# Fitting a nanobody to a bacterial sulfurtransferase

The surface this nanobody covers on its target, a bacterial sulfurtransferase, is a patchwork of helices and loops, where aromatic and aliphatic side chains lie among charged ones.

Target sequence: MAILDGGLGKWIAEQRPVESGWPAPPAGHFTARRGGMAVADKQQMLDNLSSRAAQVVDARSISRFTGDDPEPRPGMASGHIPGAVCLPYASLFAHDGTWHDREELRRRFIAAGVDLDRPVITTCGSGVTAADLLFALHLLGKQDVTLYDGSWSEWGADPATPKATGHA

Starting nanobody: QVQLQESGGGLVQAGGSLRLSCAVSGISASRNPIYWYRQAPGKQRELVAIIYPGGETFYADSAKGRFTISRDNTKNTVYLQMDNLKPEDTAVYYCNANIKEVEYWGQGTQVTVSS

Computed backbone of the complex, before any changes:
């Protein structure tokens, strides 16, 4: 896919907005594609913690997001990617399994804290239900949506990645 | 109790077609989204297509225009019709359902496209 970032963790002494950290990203900011779908990897998600270029929306249940419930797999941290908001994937559907209409979907994203005019990265436990968030956003006409399919199974299993708990 | 069983894979020449089947038991394919994924050797799995209970479909860009997902409710079976196959479509294809945050995966069916 669409370019980069070579030299992750490898910097030139760039003296702009951040110290020795990551450069400001418009050119280093790219999305890899797998099967034609925009997909983020773990390093891109780490970079996003600082750049805030995209909003992270987590499709897991509220109790897994907050850390009130443990993850089902041992060795997995509780909580969420710092700065993420939660919109459980089940909330996308009416009781009969069909999608809520566009107006209701829009209200639910906004109520979860999503600014629909900014880029979104969707994530979840294993990457499957994050696709439902992505599709819901496509139903709303939003095209700048990226999937982090490694999701919590990758992020929560890595002791080096930052985690947050609670609602924030 | 929930089981998904893929079939229909095989060896095909580039430009050919295959139809994959995902036989679903233990749940209704008409009331739950069913997903097709694929994984090529040495690569991460990737989404190919989704069919939702209301009949809405989603395709990854690599599948649009060449692949068609469909459902036969009387057989509780989801299909992936793959046309104009290319060597880069070579992968194991899996169907998947996610019910109450439990993922169910089939065992996969191999698709090999020779040039």

Numbering is sequential along each chain and follows no antibody scheme. The target's helices contribute R64, Y89, V128, T129, D132 and F135 to the site, and its loops add M37, S61, F93 and W99. Every structure and effect here comes from a computed prediction, and none is measured.

## 1. Y52V

Is Y52V, in the binder's CDR2, a gain-of-affinity mutation? No, it reduces predicted affinity. The tyrosine rests against target F93, W99, D132 and F135 and hydrogen-bonds to D132. Valine, short and without a hydroxyl, only grazes target F135 and L139, and the nanobody binds in a different orientation. The starting design remains the current lead.

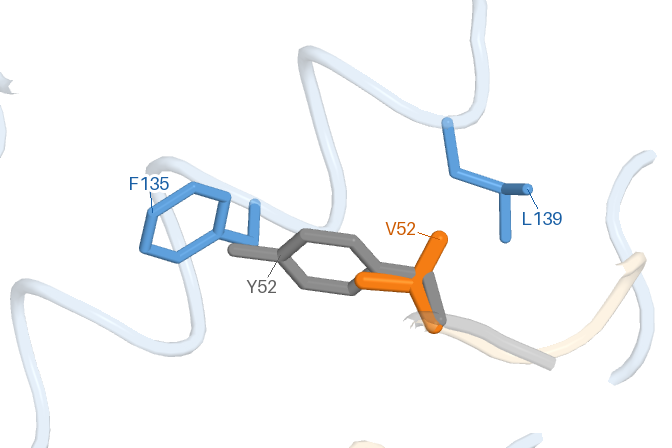
Y52V beside target F135 and L139, with the old binder laid onto the new pose, the old side chain gray, the new one orange and target residues blue. The close-ups each come from a single predicted structure, whose polar contacts are dashed; the text goes by what most predictions agree on, which may be fewer bonds.

## 2. E101T

Does E101T, in CDR3, reduce the binder's affinity for the target? Yes, it is predicted to. The glutamate forms a salt bridge with target R64 and a hydrogen bond to the backbone of target S61. Threonine is shorter and uncharged, and hardly reaches either. The binder shifts and its R31 finds target H95 and D96, apparently too little compensation.

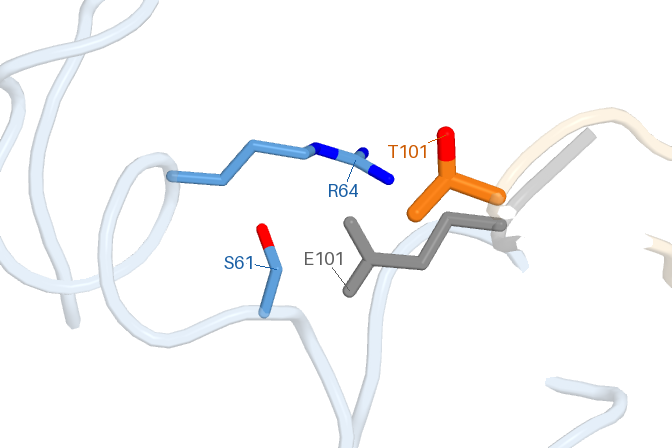
E101T with target S61 and R64, the old binder laid onto the new pose.

## 3. Y52N

Is the Y52N mutant worse at binding than the current lead? Yes, it is predicted to be far worse. No reliable binding arrangement emerges, so there are no new contacts to read. Asparagine can form hydrogen bonds, but it probably cannot replace the broad ring against target F93, W99 and F135.

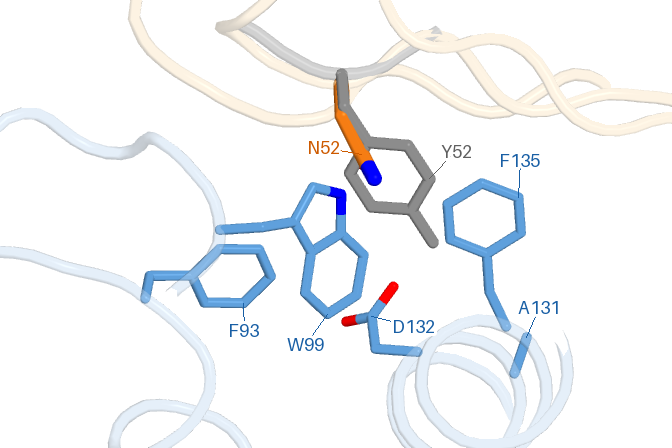
Y52N laid onto the earlier pose, with target F93, W99, D132 and F135.

## 4. E101A

Does E101A reduce affinity for the target? Yes, computed affinity seems to decrease. The pose shifts, and alanine merely brushes target R64 and Y89, with neither the salt bridge nor the hydrogen bond to target S61. Alanine and threonine together suggest that this position benefits from glutamate's reach and negative charge.

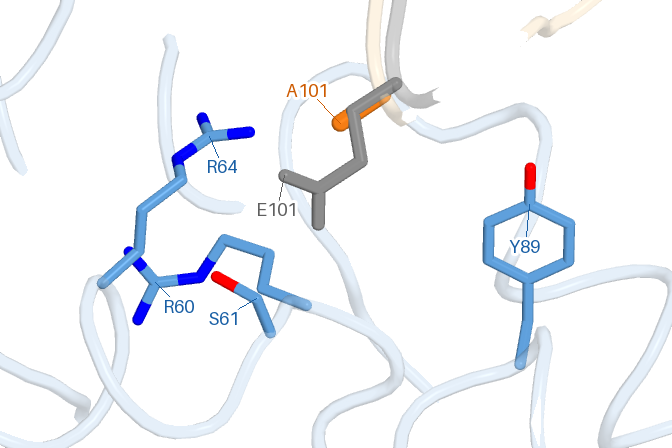
E101A with target R60, S61, R64 and Y89.

## 5. Y35R

Can you tell me whether binding gets worse or better with Y35R, in CDR1? Far better, by the prediction. The tyrosine lies against target V128 and D132, hydrogen-bonding to the latter. Arginine keeps the V128 contact and forms a salt bridge with D132, while the binder shifts and its E56 leaves target F135.

The likely advantage is that arginine suits both neighbours, offering a hydrocarbon stem to the valine and a positive tip to the aspartate. This mutant becomes the current lead.

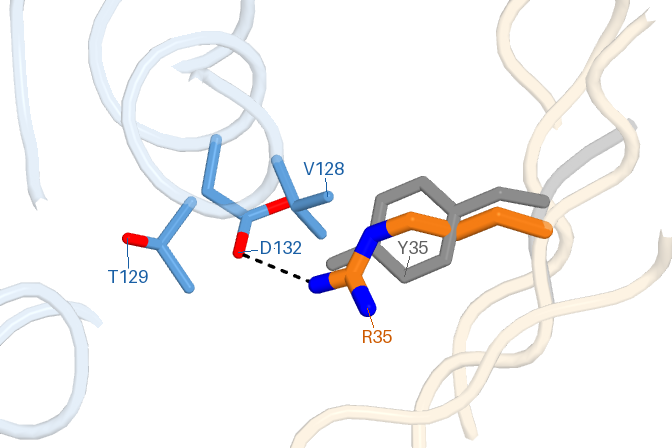
Y35R with target V128, T129 and D132.

## 6. N98V

How does N98V, in CDR3, affect the thermodynamic favourability of binding? It is predicted to go up. Asparagine hydrogen-bonds to target Y89 and touches target T129. Valine bonds to Y89 through its backbone and nestles against target Y89, V128 and T129.

As the pose adjusts, binder S62 loses target G35 and binder E103 loses target V128, but the broader nonpolar contact seems to outweigh this. N98V joins Y35R in the current lead.

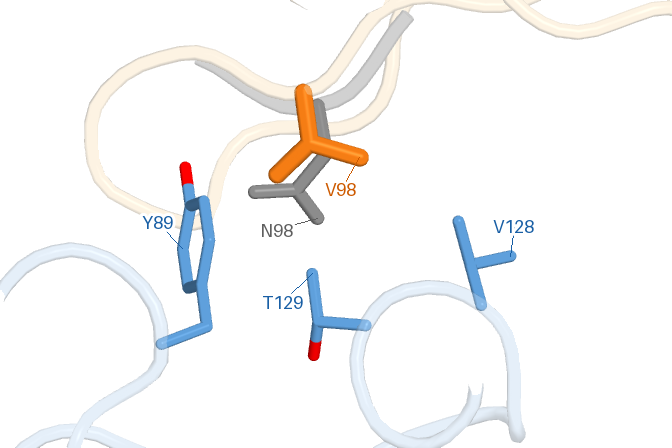
N98V with target Y89, V128 and T129.

## 7. Y59P

Is Y59P, in CDR2, a gain-of-affinity mutation? Yes, modelled affinity improves. The tyrosine has no lasting contact with the target, and proline only skims target G35. The binder moves, and its A60 and D61 give up contacts with target G35 and G36, including a backbone hydrogen bond.

These contacts do not explain the gain, though proline may stiffen the backbone in a helpful shape. Y59P is carried forward with Y35R and N98V.

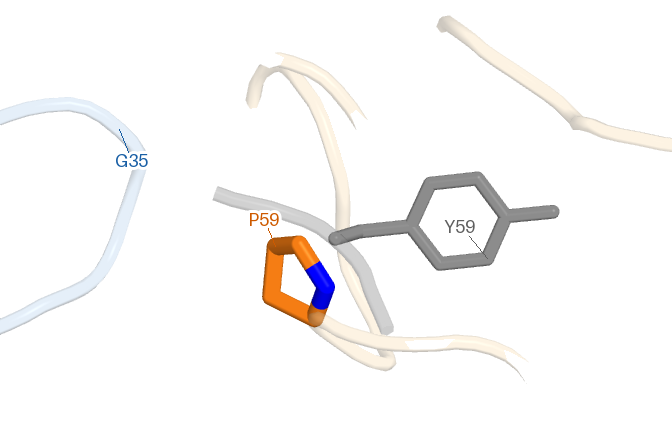
Y59P with target G35, the old binder laid onto the new pose.

## 8. Y52R

Does Y52R reduce the binder's affinity? Yes, it sharply reduces predicted affinity. In the current lead, Y52 still sits against target F93, W99 and F135 and bonds to D132, whereas the mutant cannot be placed with confidence. Arginine could in principle pair with that aspartate, but a flexible, charged chain is probably a poor match for the surrounding rings.

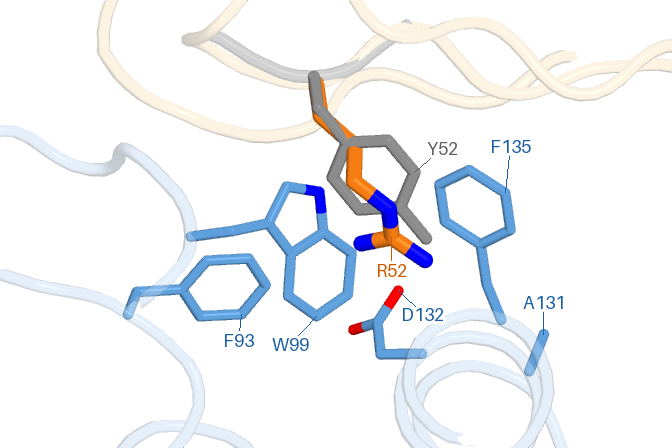
Y52R laid onto the earlier pose, with target F93, W99, D132 and F135.

## 9. F58N

Is the CDR2 mutant F58N a weaker binder than the current lead? Yes, it is expected to be weaker. Phenylalanine spans target M37, L134, F135 and H138, and asparagine retains only F135. In the shifted pose, binder L47 and I50 reach F135, but binder E56 leaves it and binder Y37 leaves target V128. A small amide seems unable to cover this largely hydrophobic patch.

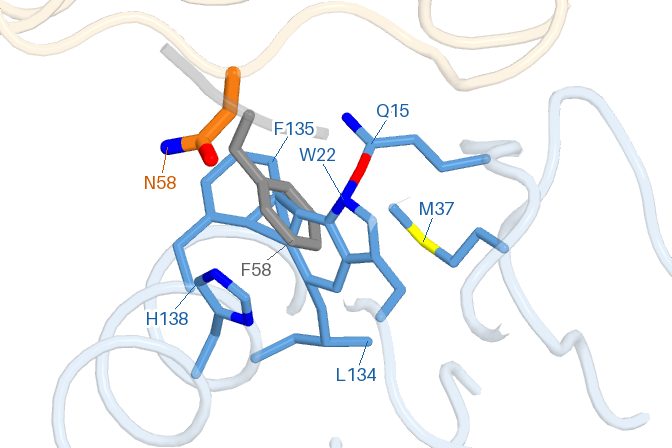
F58N with target residues including M37, L134, F135 and H138.

## 10. Y52D

Does Y52D lower affinity for the target? Yes, computed affinity seems to fall steeply. The mutant has no dependable pose, so we can only infer the reason. Aspartate removes the ring that meets target F93, W99 and F135, and it would bring a negative charge close to that of target D132.

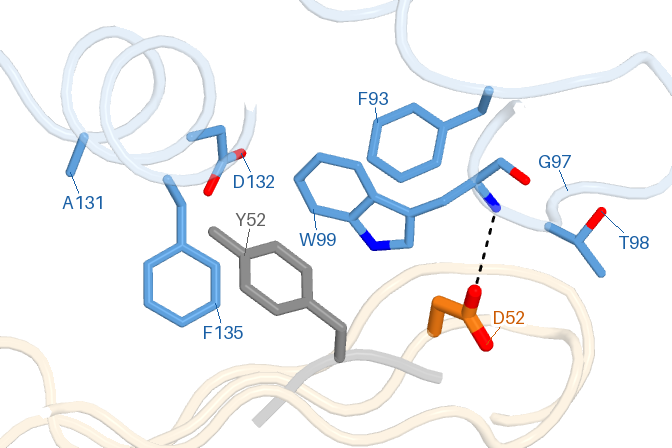
Y52D with target residues including F93, W99, D132 and F135.

## 11. V102Q

Would you say binding gets worse or better with V102Q, in CDR3? Most likely neither, as predicted binding is about the same. The pose shifts, but neither valine nor glutamine holds a steady contact with the target, which may be why the change in polarity matters so little. The current lead keeps V102.

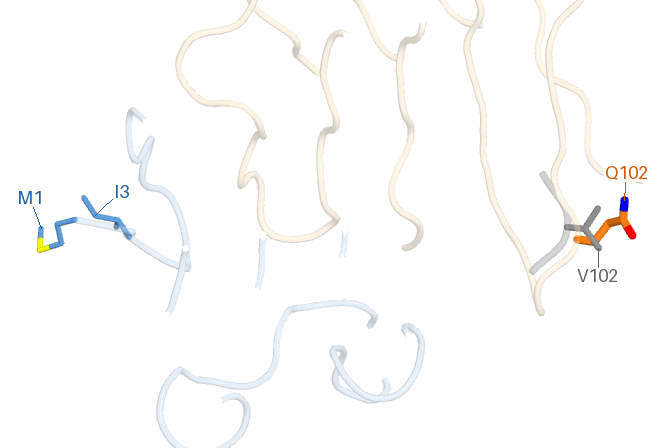
V102Q with target M1 and I3.

## 12. V98P

What does V98P do to the thermodynamic favourability of binding? It is predicted to go down a long way. Proline still touches target V128 and T129 and makes a backbone hydrogen bond to target Y89, but it loses valine's packing against Y89. That seems a small change for so large an effect, so proline's ring may also strain the CDR3 backbone. V98 stays.

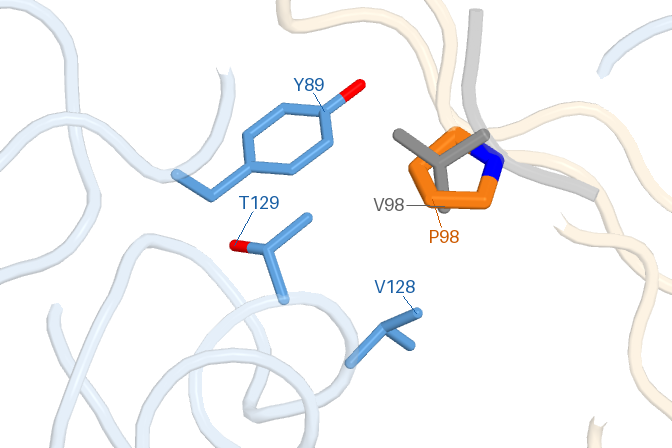
V98P with target Y89, V128 and T129.

## 13. I50L

Is I50L, in CDR2, a gain-of-affinity mutation? No, it lowers modelled affinity. Isoleucine makes only glancing contact with target A131 and D132, while leucine settles against target F135. The binder shifts, however, with its E56 losing F135 and its F58 losing target M37 and L134. Moving a single branch point seems to win one contact at the neighbours' expense.

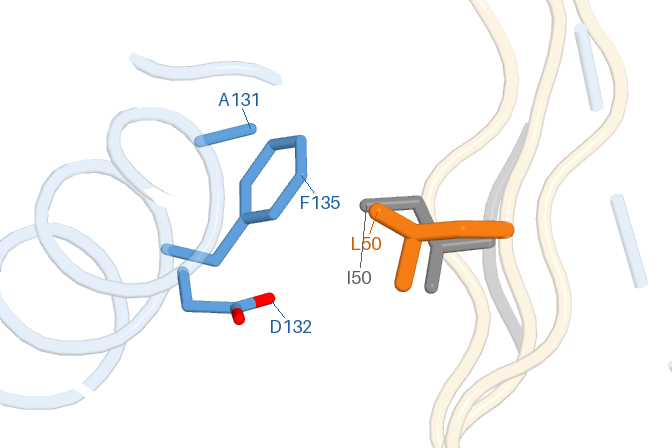
I50L with target A131, D132 and F135.

## 14. Y52I

Does Y52I reduce the binder's affinity for the target? Yes, the predicted reduction is large. Of the tyrosine's partners, isoleucine keeps only target W99. The pose shifts so that binder R31, P33 and I50 gain contacts with target D96, F93 and F135, respectively, while binder Y37, P53 and E56 lose target V128, G97 and W99. Hydrophobicity alone appears to be no substitute for a flat ring with a hydroxyl.

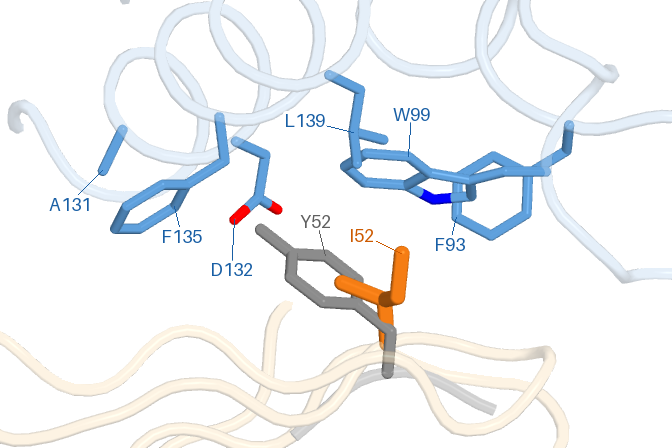
Y52I with target residues including F93, W99, D132 and F135.

## 15. Y52S

Is the Y52S mutant worse at binding than the current lead? Yes, it is predicted to be worse. Serine touches target W99 and F135 but loses F93 and the bond to D132. Binder Y37, P53 and E56 lose the same contacts as with isoleucine.

In the shifted pose, binder P33 meets target F93 and W99, and binder R35 hydrogen-bonds to target Y89. This may cushion the loss, although the contacts do not clearly explain why serine costs less than isoleucine.

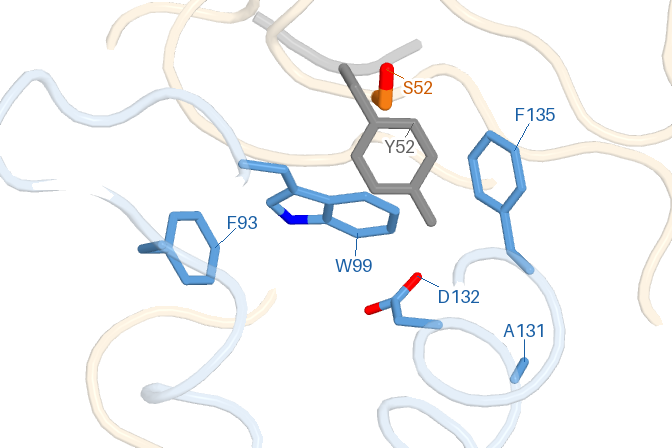
Y52S with target F93, W99, A131, D132 and F135.

## The design and its lessons

The best design overall is Y35R/Y59P/N98V, which has a confidently modelled interface and is predicted to bind far better than the start.

Final sequence: QVQLQESGGGLVQAGGSLRLSCAVSGISASRNPIRWYRQAPGKQRELVAIIYPGGETFPADSAKGRFTISRDNTKNTVYLQMDNLKPEDTAVYYCNAVIKEVEYWGQGTQVTVSS

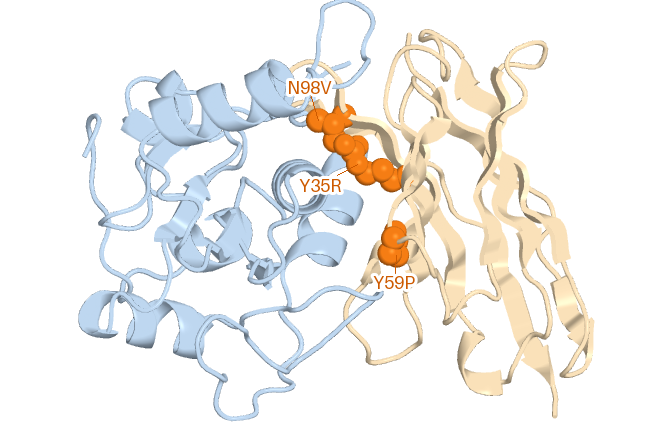
The whole final complex, with the target pale blue, the binder pale orange and the side chains of Y35R/Y59P/N98V as orange spheres.

So what does this target want from a binder? The predictions favor two charge pairs: an arginine at binder position 35 for target D132, and a glutamate at 101 for target R64. They favor valine at 98 against target Y89, V128 and T129, and proline at 59 for reasons the contacts leave open. They also favor two aromatic anchors, phenylalanine at 58 across the patch around target L134, and tyrosine at 52, which meets target F93, W99 and F135 while bonding to D132.

The same predictions argue against short, neutral side chains at binder position 101, a small polar one at 58, proline at 98 and leucine at 50. Above all, they argue against giving up Y52, where every replacement tried, whether aliphatic, polar or charged, weakens modelled binding.